# Designing an antibody against a mucin-binding protein

The target is a mucin-binding protein from Lactobacillales, or possibly one domain of it. The site of interest spans a helix, a strand and neighboring loops.

Target sequence: KDGQKAIISFVDQTDGNKELTKVVESGKSGEPIGTSNYATRLKELTDKGYEVVTDEFAGPKTFDNDDKKDQTFTVTLRQGTEKITDPAKLNKKVSRTIKYEYADGETAGRPALKAPVTQEAAFTRTGERNRVTGVETFG

The binder is an antibody Fv with a heavy chain (HC) and a light chain (LC), each numbered sequentially.

Starting design: VH: EVQLQQSGPELVKPGASVKISCKASGYTFTKYWMNWVKQSHGKNLEWIGLIYPGNGNTRYNQKFKGKATLTVDKSSRTAYMELLSLTSEDSAVYYCARLLYWPGPMDVWGAGTTVTVSS VL: DIQMTQTTSSLSASLGDRVTISCRASQDIGFLLHWYQQKPDGTVNLLIFYINSLHSGVPSRFSGSGSGTDYSLTISNLEQEDIATYFCQQGKDLPPTFGGGTKLEIK

The two are predicted to dock like this:
């Protein structure tokens, strides 16, 4: 039978299972389902930084003979991440300046207050970069 | 973490059969195809076949039809390969490997099971 | 079946070198080409899938290229841990088939 369809939907688990795209493979009943459109689309998504979580279309499949219902498959992906290794982004210094003033704000006729003091602290953090969006997050 | 734990080494006589196992953990066993691969003398890799644990469907390399039988036990999350009528040519390391997506790579491999067929 | 050929069976290089391993298919396999690393203890790891996509956790010194029938794996800045045998594999047709492997040794 001509005109059988397999519908493969690609969804983004990181973004609420939003459908990224879908492809159709077409053929005849009893024939193997071709993978050309599926493979091309999957390559495009992995090039953009997506990672496969589950794939219902994995492995070879054949078209059924059910004219009333297309075969459907969901490929679930997530947005990939990578660790940030740049020392400039992981090692941070913070500072604060302590200034002294009288409680009422008046300085006339009073002893000189202590000069401002700068305190610095250094700390190390971890970070990840989203491979799809480029967004960096630090812990 | 995804892991495939294979049964230990087998020493068998010509003409006998052997059944080796591959226990999966860290993922939904019934949702991924499982491949089996033969490595002869530490070099040549040959695909034996694959099985979908969700329904037991199999595909075999024509070269291994009649030699290998693939099965699964869903309750124990274990895939099995039985090799029949062993000869010295069946001496090899046998790997199980998960197929991540179609068409795609074998992303997690077991450590291998050495089968030695000796007279 | 599609035959995969790695004409170099063994390769020696020095630490820090750039090494290229070649793989040829008997017919056009498009982008359905994967690379695996087999450590001396027999452990097999996926390195690269779809010609040039790095598997999770694989160092960026590994890269892949090619099209049609000719493919390459490149290791830049070779490290001691890269001692292994490298296999290409086509995923276009059943049965999937592997190259004969290229054993990498460090001088």
């Amino acid at each position: 039978k001509d005109g059988q369809k397999a519908i493969i939907s690609f969804v983004d688990q990181t973004d609420g299972n939003k459908e990224l795209t879908k492809v159709v493979e077409s053929g005849k009943s009893g024939e193997p389902i071709g993978t050309s459109n599926y493979a091309t689309r999957l390559k495009e998504l992995t090039d953009k930084g997506y990672e496969v979580v589950t794939d219902e279309f994995a492995g070879p499949k054949t078209f059924d003979n059910d004219d009333k219902k297309d075969q459907t498959f969901t490929v679930t992906l997530r947005q990939g991440t990578e660790k940030i290794t740049d020392p400039a982004k992981l090692n941070k210094k913070v500072s604060r300046t302590i200034k002294y003033e009288y409680a009422d704000g008046e300085t006339a006729g009073r002893p000189a207050l202590k000069a401002p003091v700068t305190q610095e602290a250094a700390f190390t953090r971890t970070g990840e970069r989203n491979r799809v969006t480029g967004v960096e997050t630090f812990g | 973490e995804v892991q495939l734990q294979q049964s230990g080494p087998e020493l068998v006589k010509p003409g006998a059969s052997v059944k080796i196992s591959c226990k999966a953990s860290g993922y939904t066993f019934t949702k991924y195809w499982m491949n089996w691969v033969k490595q002869s003398h530490g070099k040549n890799l040959e695909w034996i076949g694959l099985i979908y644990p969700g329904n037991g469907n199999t595909r075999y390399n024509q070269k291994f039809k009649g030699k290998a039988t693939l099965t699964v036990d869903k309750s124990s999350r274990t895939a099995y390969m039985e090799l029949l009528s062993l000869t010295s040519e069946d001496s090899a390391v046998y790997y199980c490997a998960r197929l991540l997506y179609w068409p795609g790579p074998m992303d997690v491999w077991g450590a291998g099971t050495t089968v030695t067929v000796s007279s | 079946d599609i035959q995969m050929t790695q004409t170099t069976s063994s390769l020696s290089a020095s630490l820090g070198d750039r090494v290229t391993i070649s793989c040829r298919a008997s017919q056009d396999i498009g982008f359905l080409l994967h690379w695996y690393q087999q450590k001396p203890d027999g452990t097999v790891n996926l390195l690269i899938f779809y010609i040039n996509s790095l598997h999770s956790g694989v160092p960026s010194r590994f890269s892949g290229s090619g099209s049609g029938t000719d493919y390459s794996l490149t290791i830049s800045n070779l490290e001691q841990e890269d001692i292994a045998t490298y296999f290409c594999q086509q995923g276009k047709d059943l049965p999937p088939t592997f190259g004969g492997g290229t054993k990498l040794e460090i001088k």

On the target, the helical part of the site runs from Tyr38 to Asp47 and the strand from Glu51 to Asp55, while Thr35 and Phe57 through Pro60 lie in loops. Every structure and outcome here comes from computation rather than measurement. Each step makes one substitution in the running best, initially the starting design, which has no reliably modelled position on the target.

## HC CDR3 and LC CDR2

What does P103V do in HC CDR3? Predicted binding is essentially unchanged, so the starting design stays. Valine lies against target Thr35, Tyr38 and Ala39, but these contacts bring no clear advantage over the proline design, whose placement is uncertain.

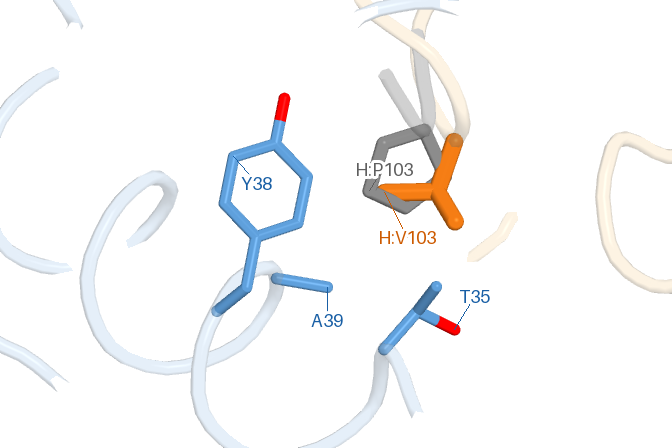
HC P103V, with the old side chain in gray, the new one in orange, and target Thr35, Tyr38 and Ala39 in blue. These views use one predicted model apiece and draw its polar contacts as dashes; some don't hold up in repeat predictions, and the text doesn't count them.

How does Y50D fare in LC CDR2? It is computed to be unfavorable and is dropped. A small acid replaces an aromatic ring, but neither design is placed reliably enough for contacts to explain the result.

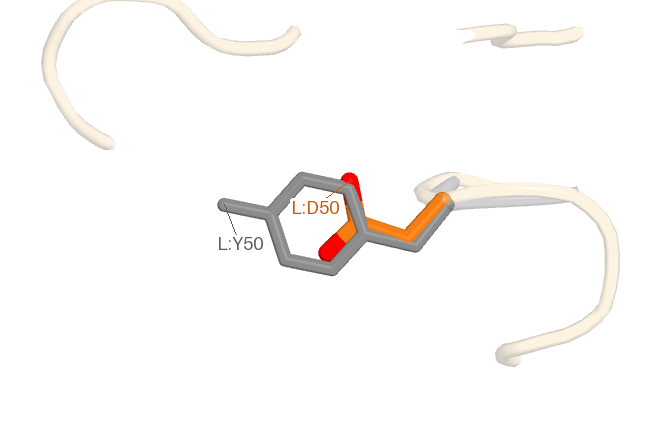
LC Y50D, with the old binder laid onto the new pose and no target residue close enough to draw.

What follows from S53N in the same loop? Predicted binding is greatly improved, and this becomes the running best. The antibody now takes a definite position, with LC Asn53 resting on target Thr46 and hydrogen bonding to Thr46, Asp47 and the Asp47 backbone. The longer amide plausibly reaches polar partners at the helix end more easily than serine.

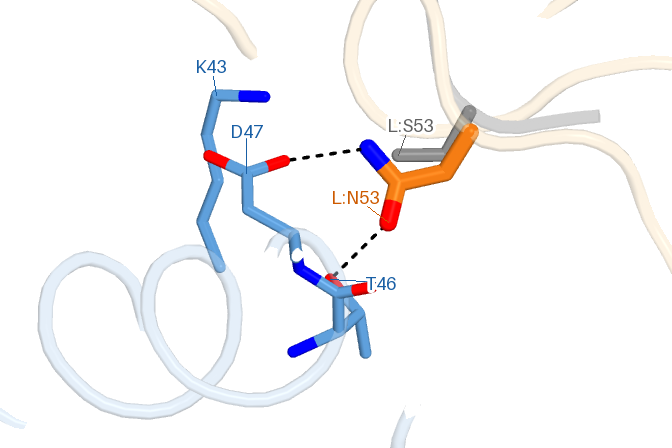
LC S53N beside target Lys43, Thr46 and Asp47.

## The heavy-chain loops

What happens with W33I in HC CDR1? The variant is a far poorer predicted binder and is set aside. HC Trp33 covers target Gly59 and Pro60 and hydrogen bonds to the Ala58 backbone; with isoleucine, the antibody's placement becomes uncertain. Isoleucine has neither the broad ring nor its NH donor, which probably accounts for the loss.

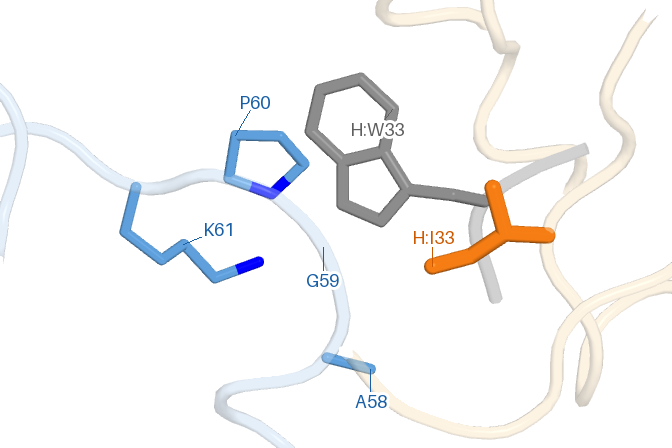
HC W33I with target Ala58, Gly59, Pro60 and Lys61.

How does the design respond to L100D in HC CDR3? The modelled interaction gets much weaker, so leucine stays. HC Leu100 only grazes target Asp55 and Ala58, yet aspartate leaves no dependable binding position. Such light contacts explain little, though a negative charge near target Asp55 may be repelled.

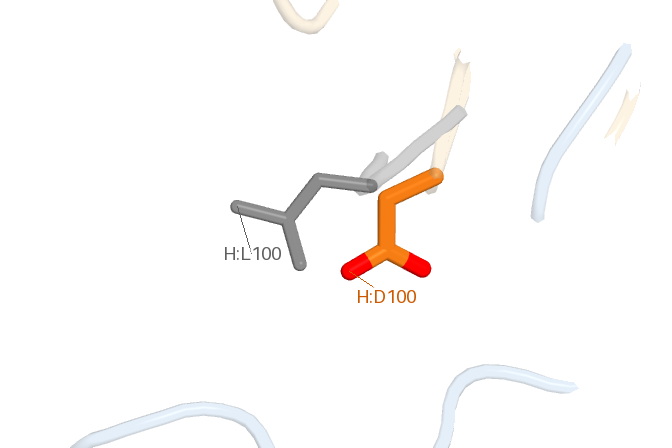
HC L100D, with no target residue near enough to be shown.

What about Y101F at the next HC position? It is predicted to be helpful and is carried forward. Tyrosine sits against target Leu42 and Val52, and phenylalanine keeps those contacts while adding Asp55. This largely nonpolar patch between helix and strand seems to suit a ring without a hydroxyl.

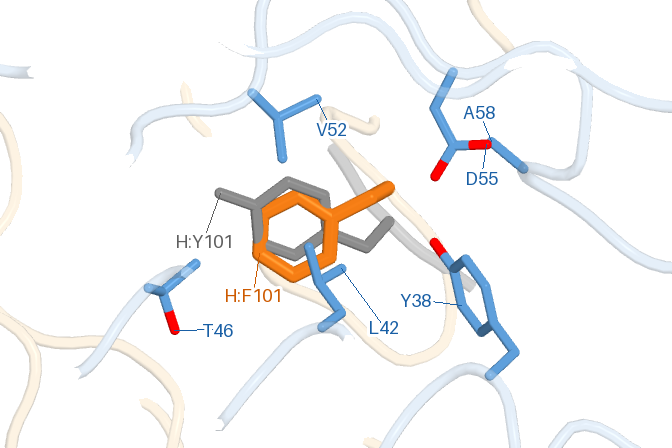
HC Y101F among target Tyr38, Leu42, Thr46, Val52, Asp55 and Ala58.

## The light chain along the helix

What is the effect of LC N53Y? Predicted binding is sharply reduced, and asparagine is retained. Tyrosine still touches target Thr46, but trades the hydrogen bonds to Thr46 and Asp47 for bonds to target Arg131 and the target Tyr50 backbone. It also leans on Arg131, and HC Leu50 gains contact with target Pro60. The bulky ring may fit the helix end poorly despite these new partners.

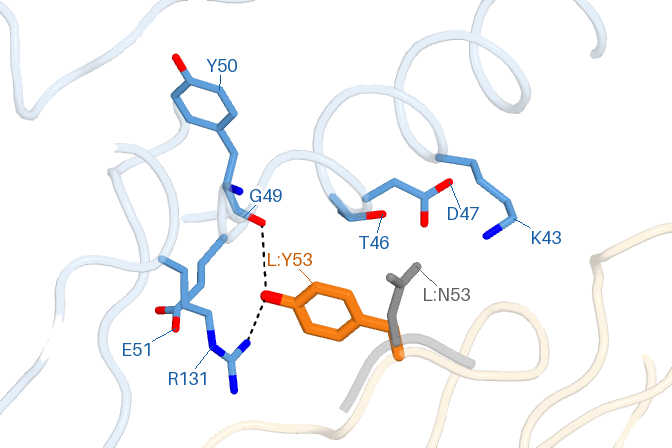
LC N53Y with target Lys43, Thr46, Asp47, Gly49, Tyr50, Glu51 and Arg131.

Where does F31Q in LC CDR1 lead? This step is computed to be strongly unfavorable and is discarded. LC Phe31 lies across target Ala39, Thr40 and Lys43, whereas the glutamine variant cannot be placed with confidence. A flexible polar amide is probably a poor cover for the methyl groups and lysine stem on this helix face.

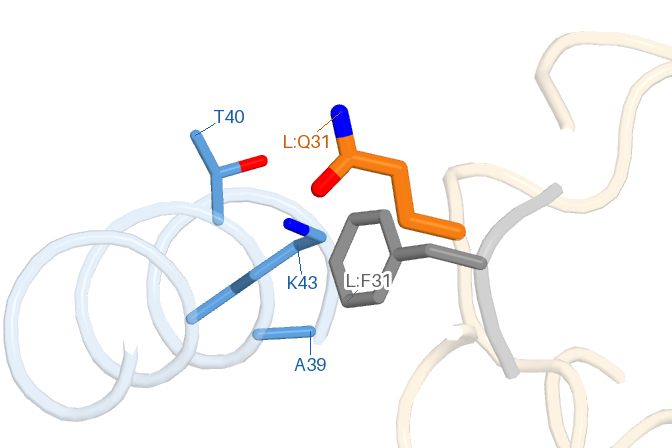
LC F31Q beside target Ala39, Thr40 and Lys43.

## Around the target's Pro60 loop

What does HC W33S do? It is predicted to be harmful, so tryptophan remains. Serine merely brushes target Gly59, giving up the packing along Ala58 to Pro60 and the hydrogen bond to the Ala58 backbone. Elsewhere, HC Lys31 gains a salt bridge to target Glu56, HC Leu50 meets target Pro60, and LC Asn53 bonds to the target Asp47 backbone. These gains apparently cannot replace the ring.

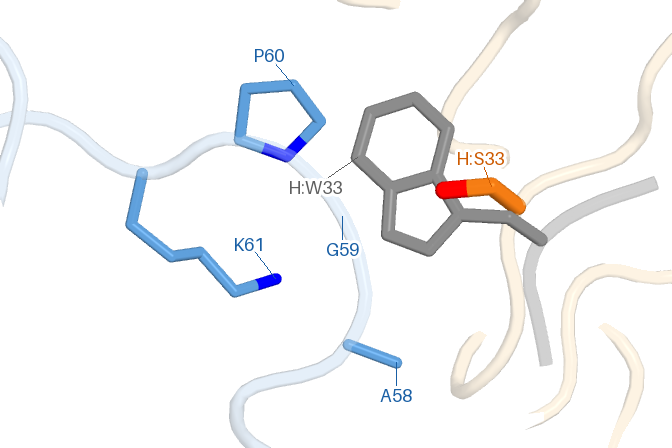
HC W33S with target Ala58, Gly59, Pro60 and Lys61.

How does R59I fare in HC CDR2? It is predicted to be harmless but no real help, and the running best stands. Both side chains touch target Pro60, suggesting that this contact needs no positive charge. The backbone hydrogen bond from HC Trp102 to target Tyr38 disappears without evident cost.

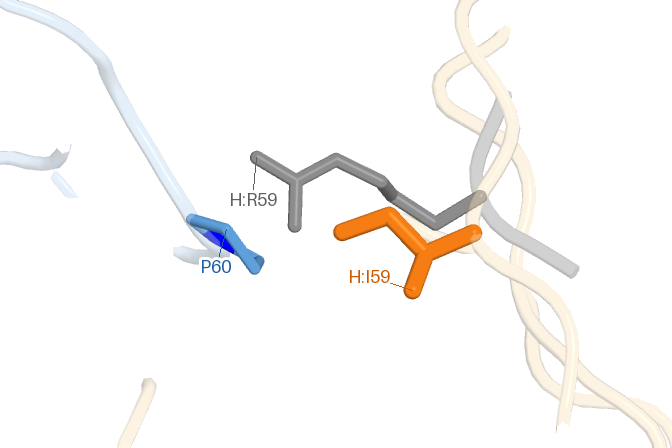
HC R59I next to target Pro60.

## The middle of HC CDR3

What comes of HC P103H? The modelled interaction gets stronger, making this the running best. Proline rests on target Thr35, Tyr38 and Ala39, while histidine concentrates on Thr35, packing against it and hydrogen bonding to it. HC Tyr32 also gains packing on target Val53, and HC Trp102 gains packing on target Tyr38 and a backbone hydrogen bond to Asp55. The benefit may come from histidine's own bond, better seating of its neighbors, or both.

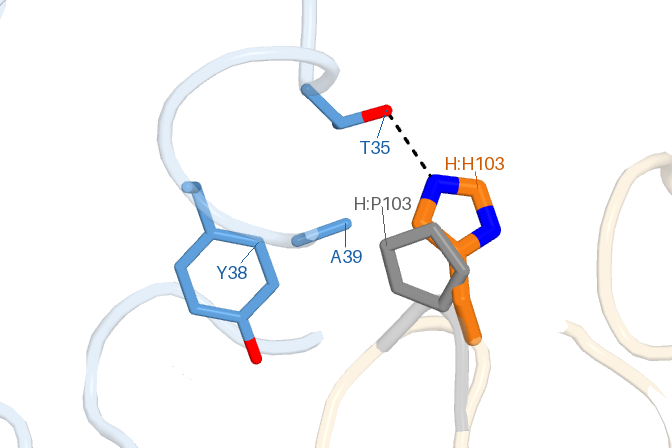
HC P103H with target Thr35, Tyr38 and Ala39.

And HC F101L? The result is a much poorer predicted binder, which is not kept. Phenylalanine spans target Leu42, Val52 and Asp55, but leucine holds only Leu42. The HC Tyr32 packing on target Val53 and the HC Trp102 bond to target Asp55 are also lost. HC Leu99, Leu100 and His103 pick up target Ala58, Val52 and Tyr38 respectively, suggesting that the loop shifts without making up for the missing ring.

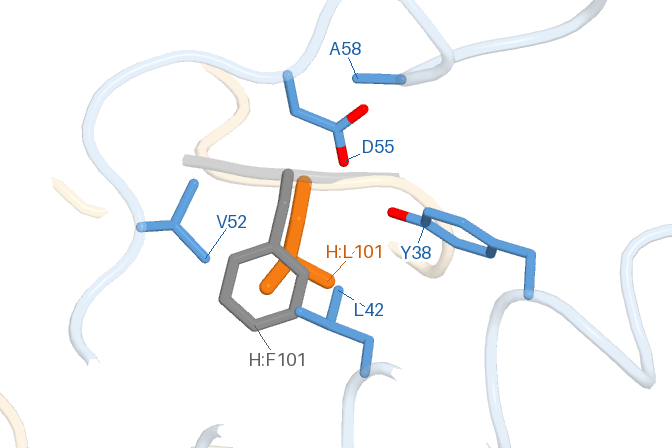
HC F101L among target Tyr38, Leu42, Val52, Asp55 and Ala58.

## LC CDR2 and the patch around target Leu42

What happens when LC N53S restores the original serine? Predicted binding is about the same, and the running best keeps asparagine. Serine only skims target Lys43, Thr46 and Asp47, without asparagine's hydrogen bonds to Thr46 and Asp47. With HC Phe101 and His103 in place, the interface may no longer depend on those bonds: a substitution's value can change with its background.

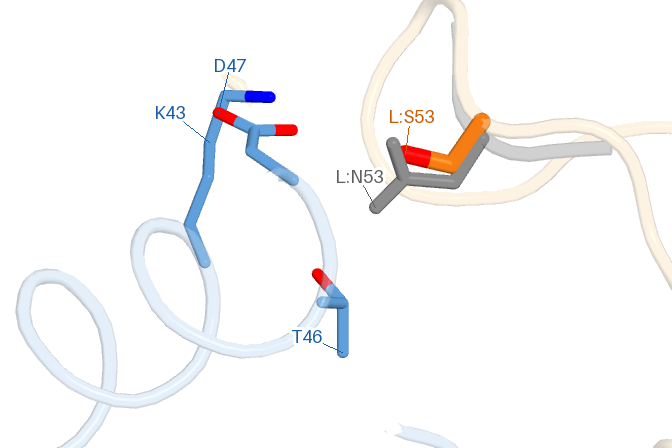
LC N53S beside target Lys43, Thr46 and Asp47.

What does S56A change in LC CDR2? The step is computed to be neutral and is not adopted. Serine and alanine each make only glancing contact with target Glu51, so the hydroxyl probably contributes little at this edge.

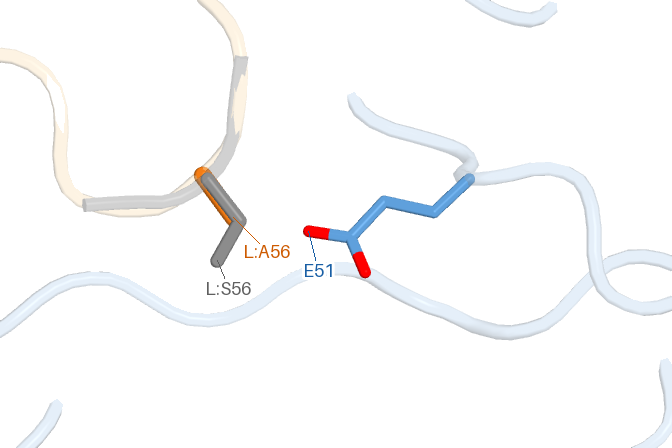
LC S56A near target Glu51.

How does HC F101I turn out? Predicted binding is greatly reduced, and phenylalanine stays. Isoleucine touches the same target residues, Leu42, Val52 and Asp55, and HC Leu99 and Leu100 gain target Ala58 and Val52. However, HC Tyr32 loses its packing on target Val53, HC Trp33 its packing on Ala58, and HC Trp102 its backbone bond to Asp55. As with leucine, a branched side chain seems unable to support the surrounding interface as the flat ring does.

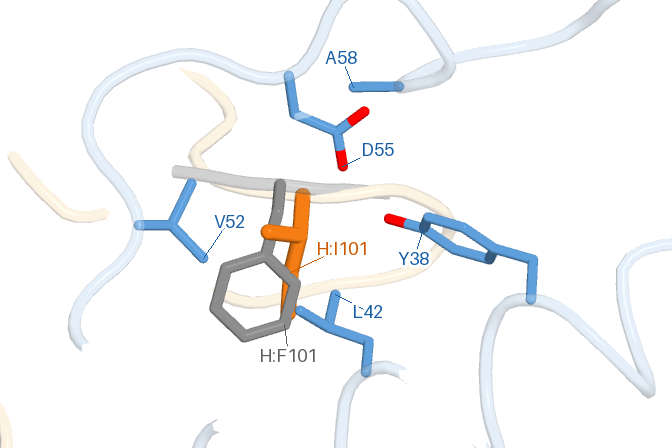
HC F101I among target Tyr38, Leu42, Val52, Asp55 and Ala58.

What results from LC Y50K? It is predicted to be very harmful, so tyrosine is kept. LC Tyr50 lies against target Leu42 and Lys43 and makes a backbone hydrogen bond to Lys43; the lysine variant has no trustworthy placement. Repulsion from target Lys43 may contribute, but aspartate is also unfavorable in the starting background, so loss of the ring is the likelier common cause.

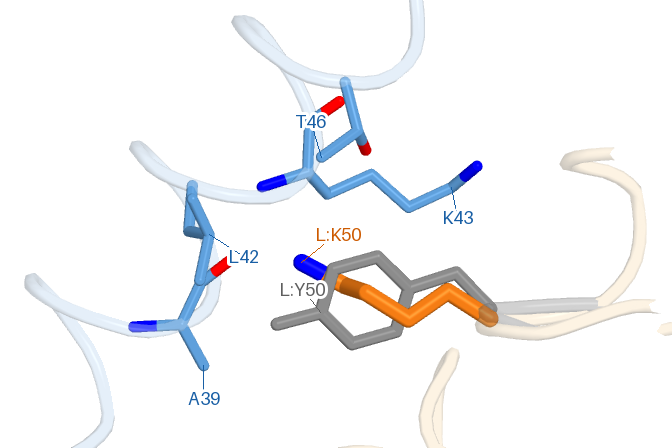
LC Y50K, with the variant laid onto the earlier design's pose and target Ala39, Leu42, Lys43 and Thr46 drawn.

## The whole interface

The overall best design carries LC S53N, HC Y101F and HC P103H. It is a far better predicted binder than the start, and its interface is modelled with confidence.

Final design: VH: EVQLQQSGPELVKPGASVKISCKASGYTFTKYWMNWVKQSHGKNLEWIGLIYPGNGNTRYNQKFKGKATLTVDKSSRTAYMELLSLTSEDSAVYYCARLLFWHGPMDVWGAGTTVTVSS VL: DIQMTQTTSSLSASLGDRVTISCRASQDIGFLLHWYQQKPDGTVNLLIFYINNLHSGVPSRFSGSGSGTDYSLTISNLEQEDIATYFCQQGKDLPPTFGGGTKLEIK

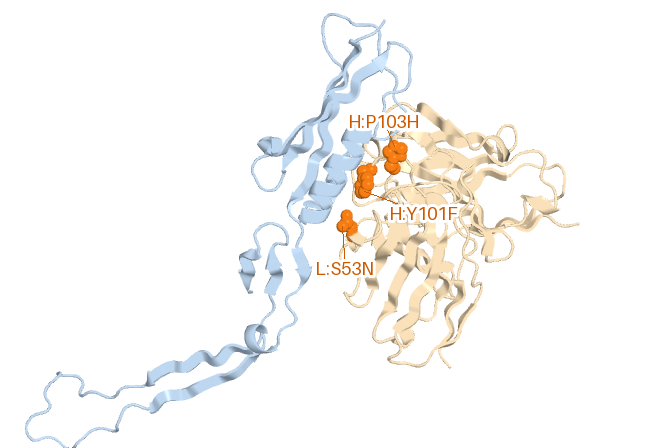
The final complex, with the target in pale blue, the binder in pale orange and the side chains that differ from the start as orange spheres.

The predictions favor aromatic side chains across this site: HC Phe101 between helix and strand, HC Trp33 over the target's Ala58 to Pro60 loop, and LC Phe31 and Tyr50 along the helix. HC Tyr32, HC Trp102 and LC Phe49 add further packing, and LC Asn52 hydrogen bonds to target Lys43, though no step tests these positions.

Toward the edges, the predictions favor hydrogen-bonding side chains: histidine at HC 103 for target Thr35, and asparagine at LC 53 for target Thr46 and Asp47, although serine does about as well once both HC substitutions are present. HC 59 tolerates isoleucine and LC 56 alanine. The changes to avoid are branched aliphatic residues at HC 101, smaller residues at HC 33, glutamine at LC 31, a charge at LC 50, aspartate at HC 100 and a bulky tyrosine at LC 53.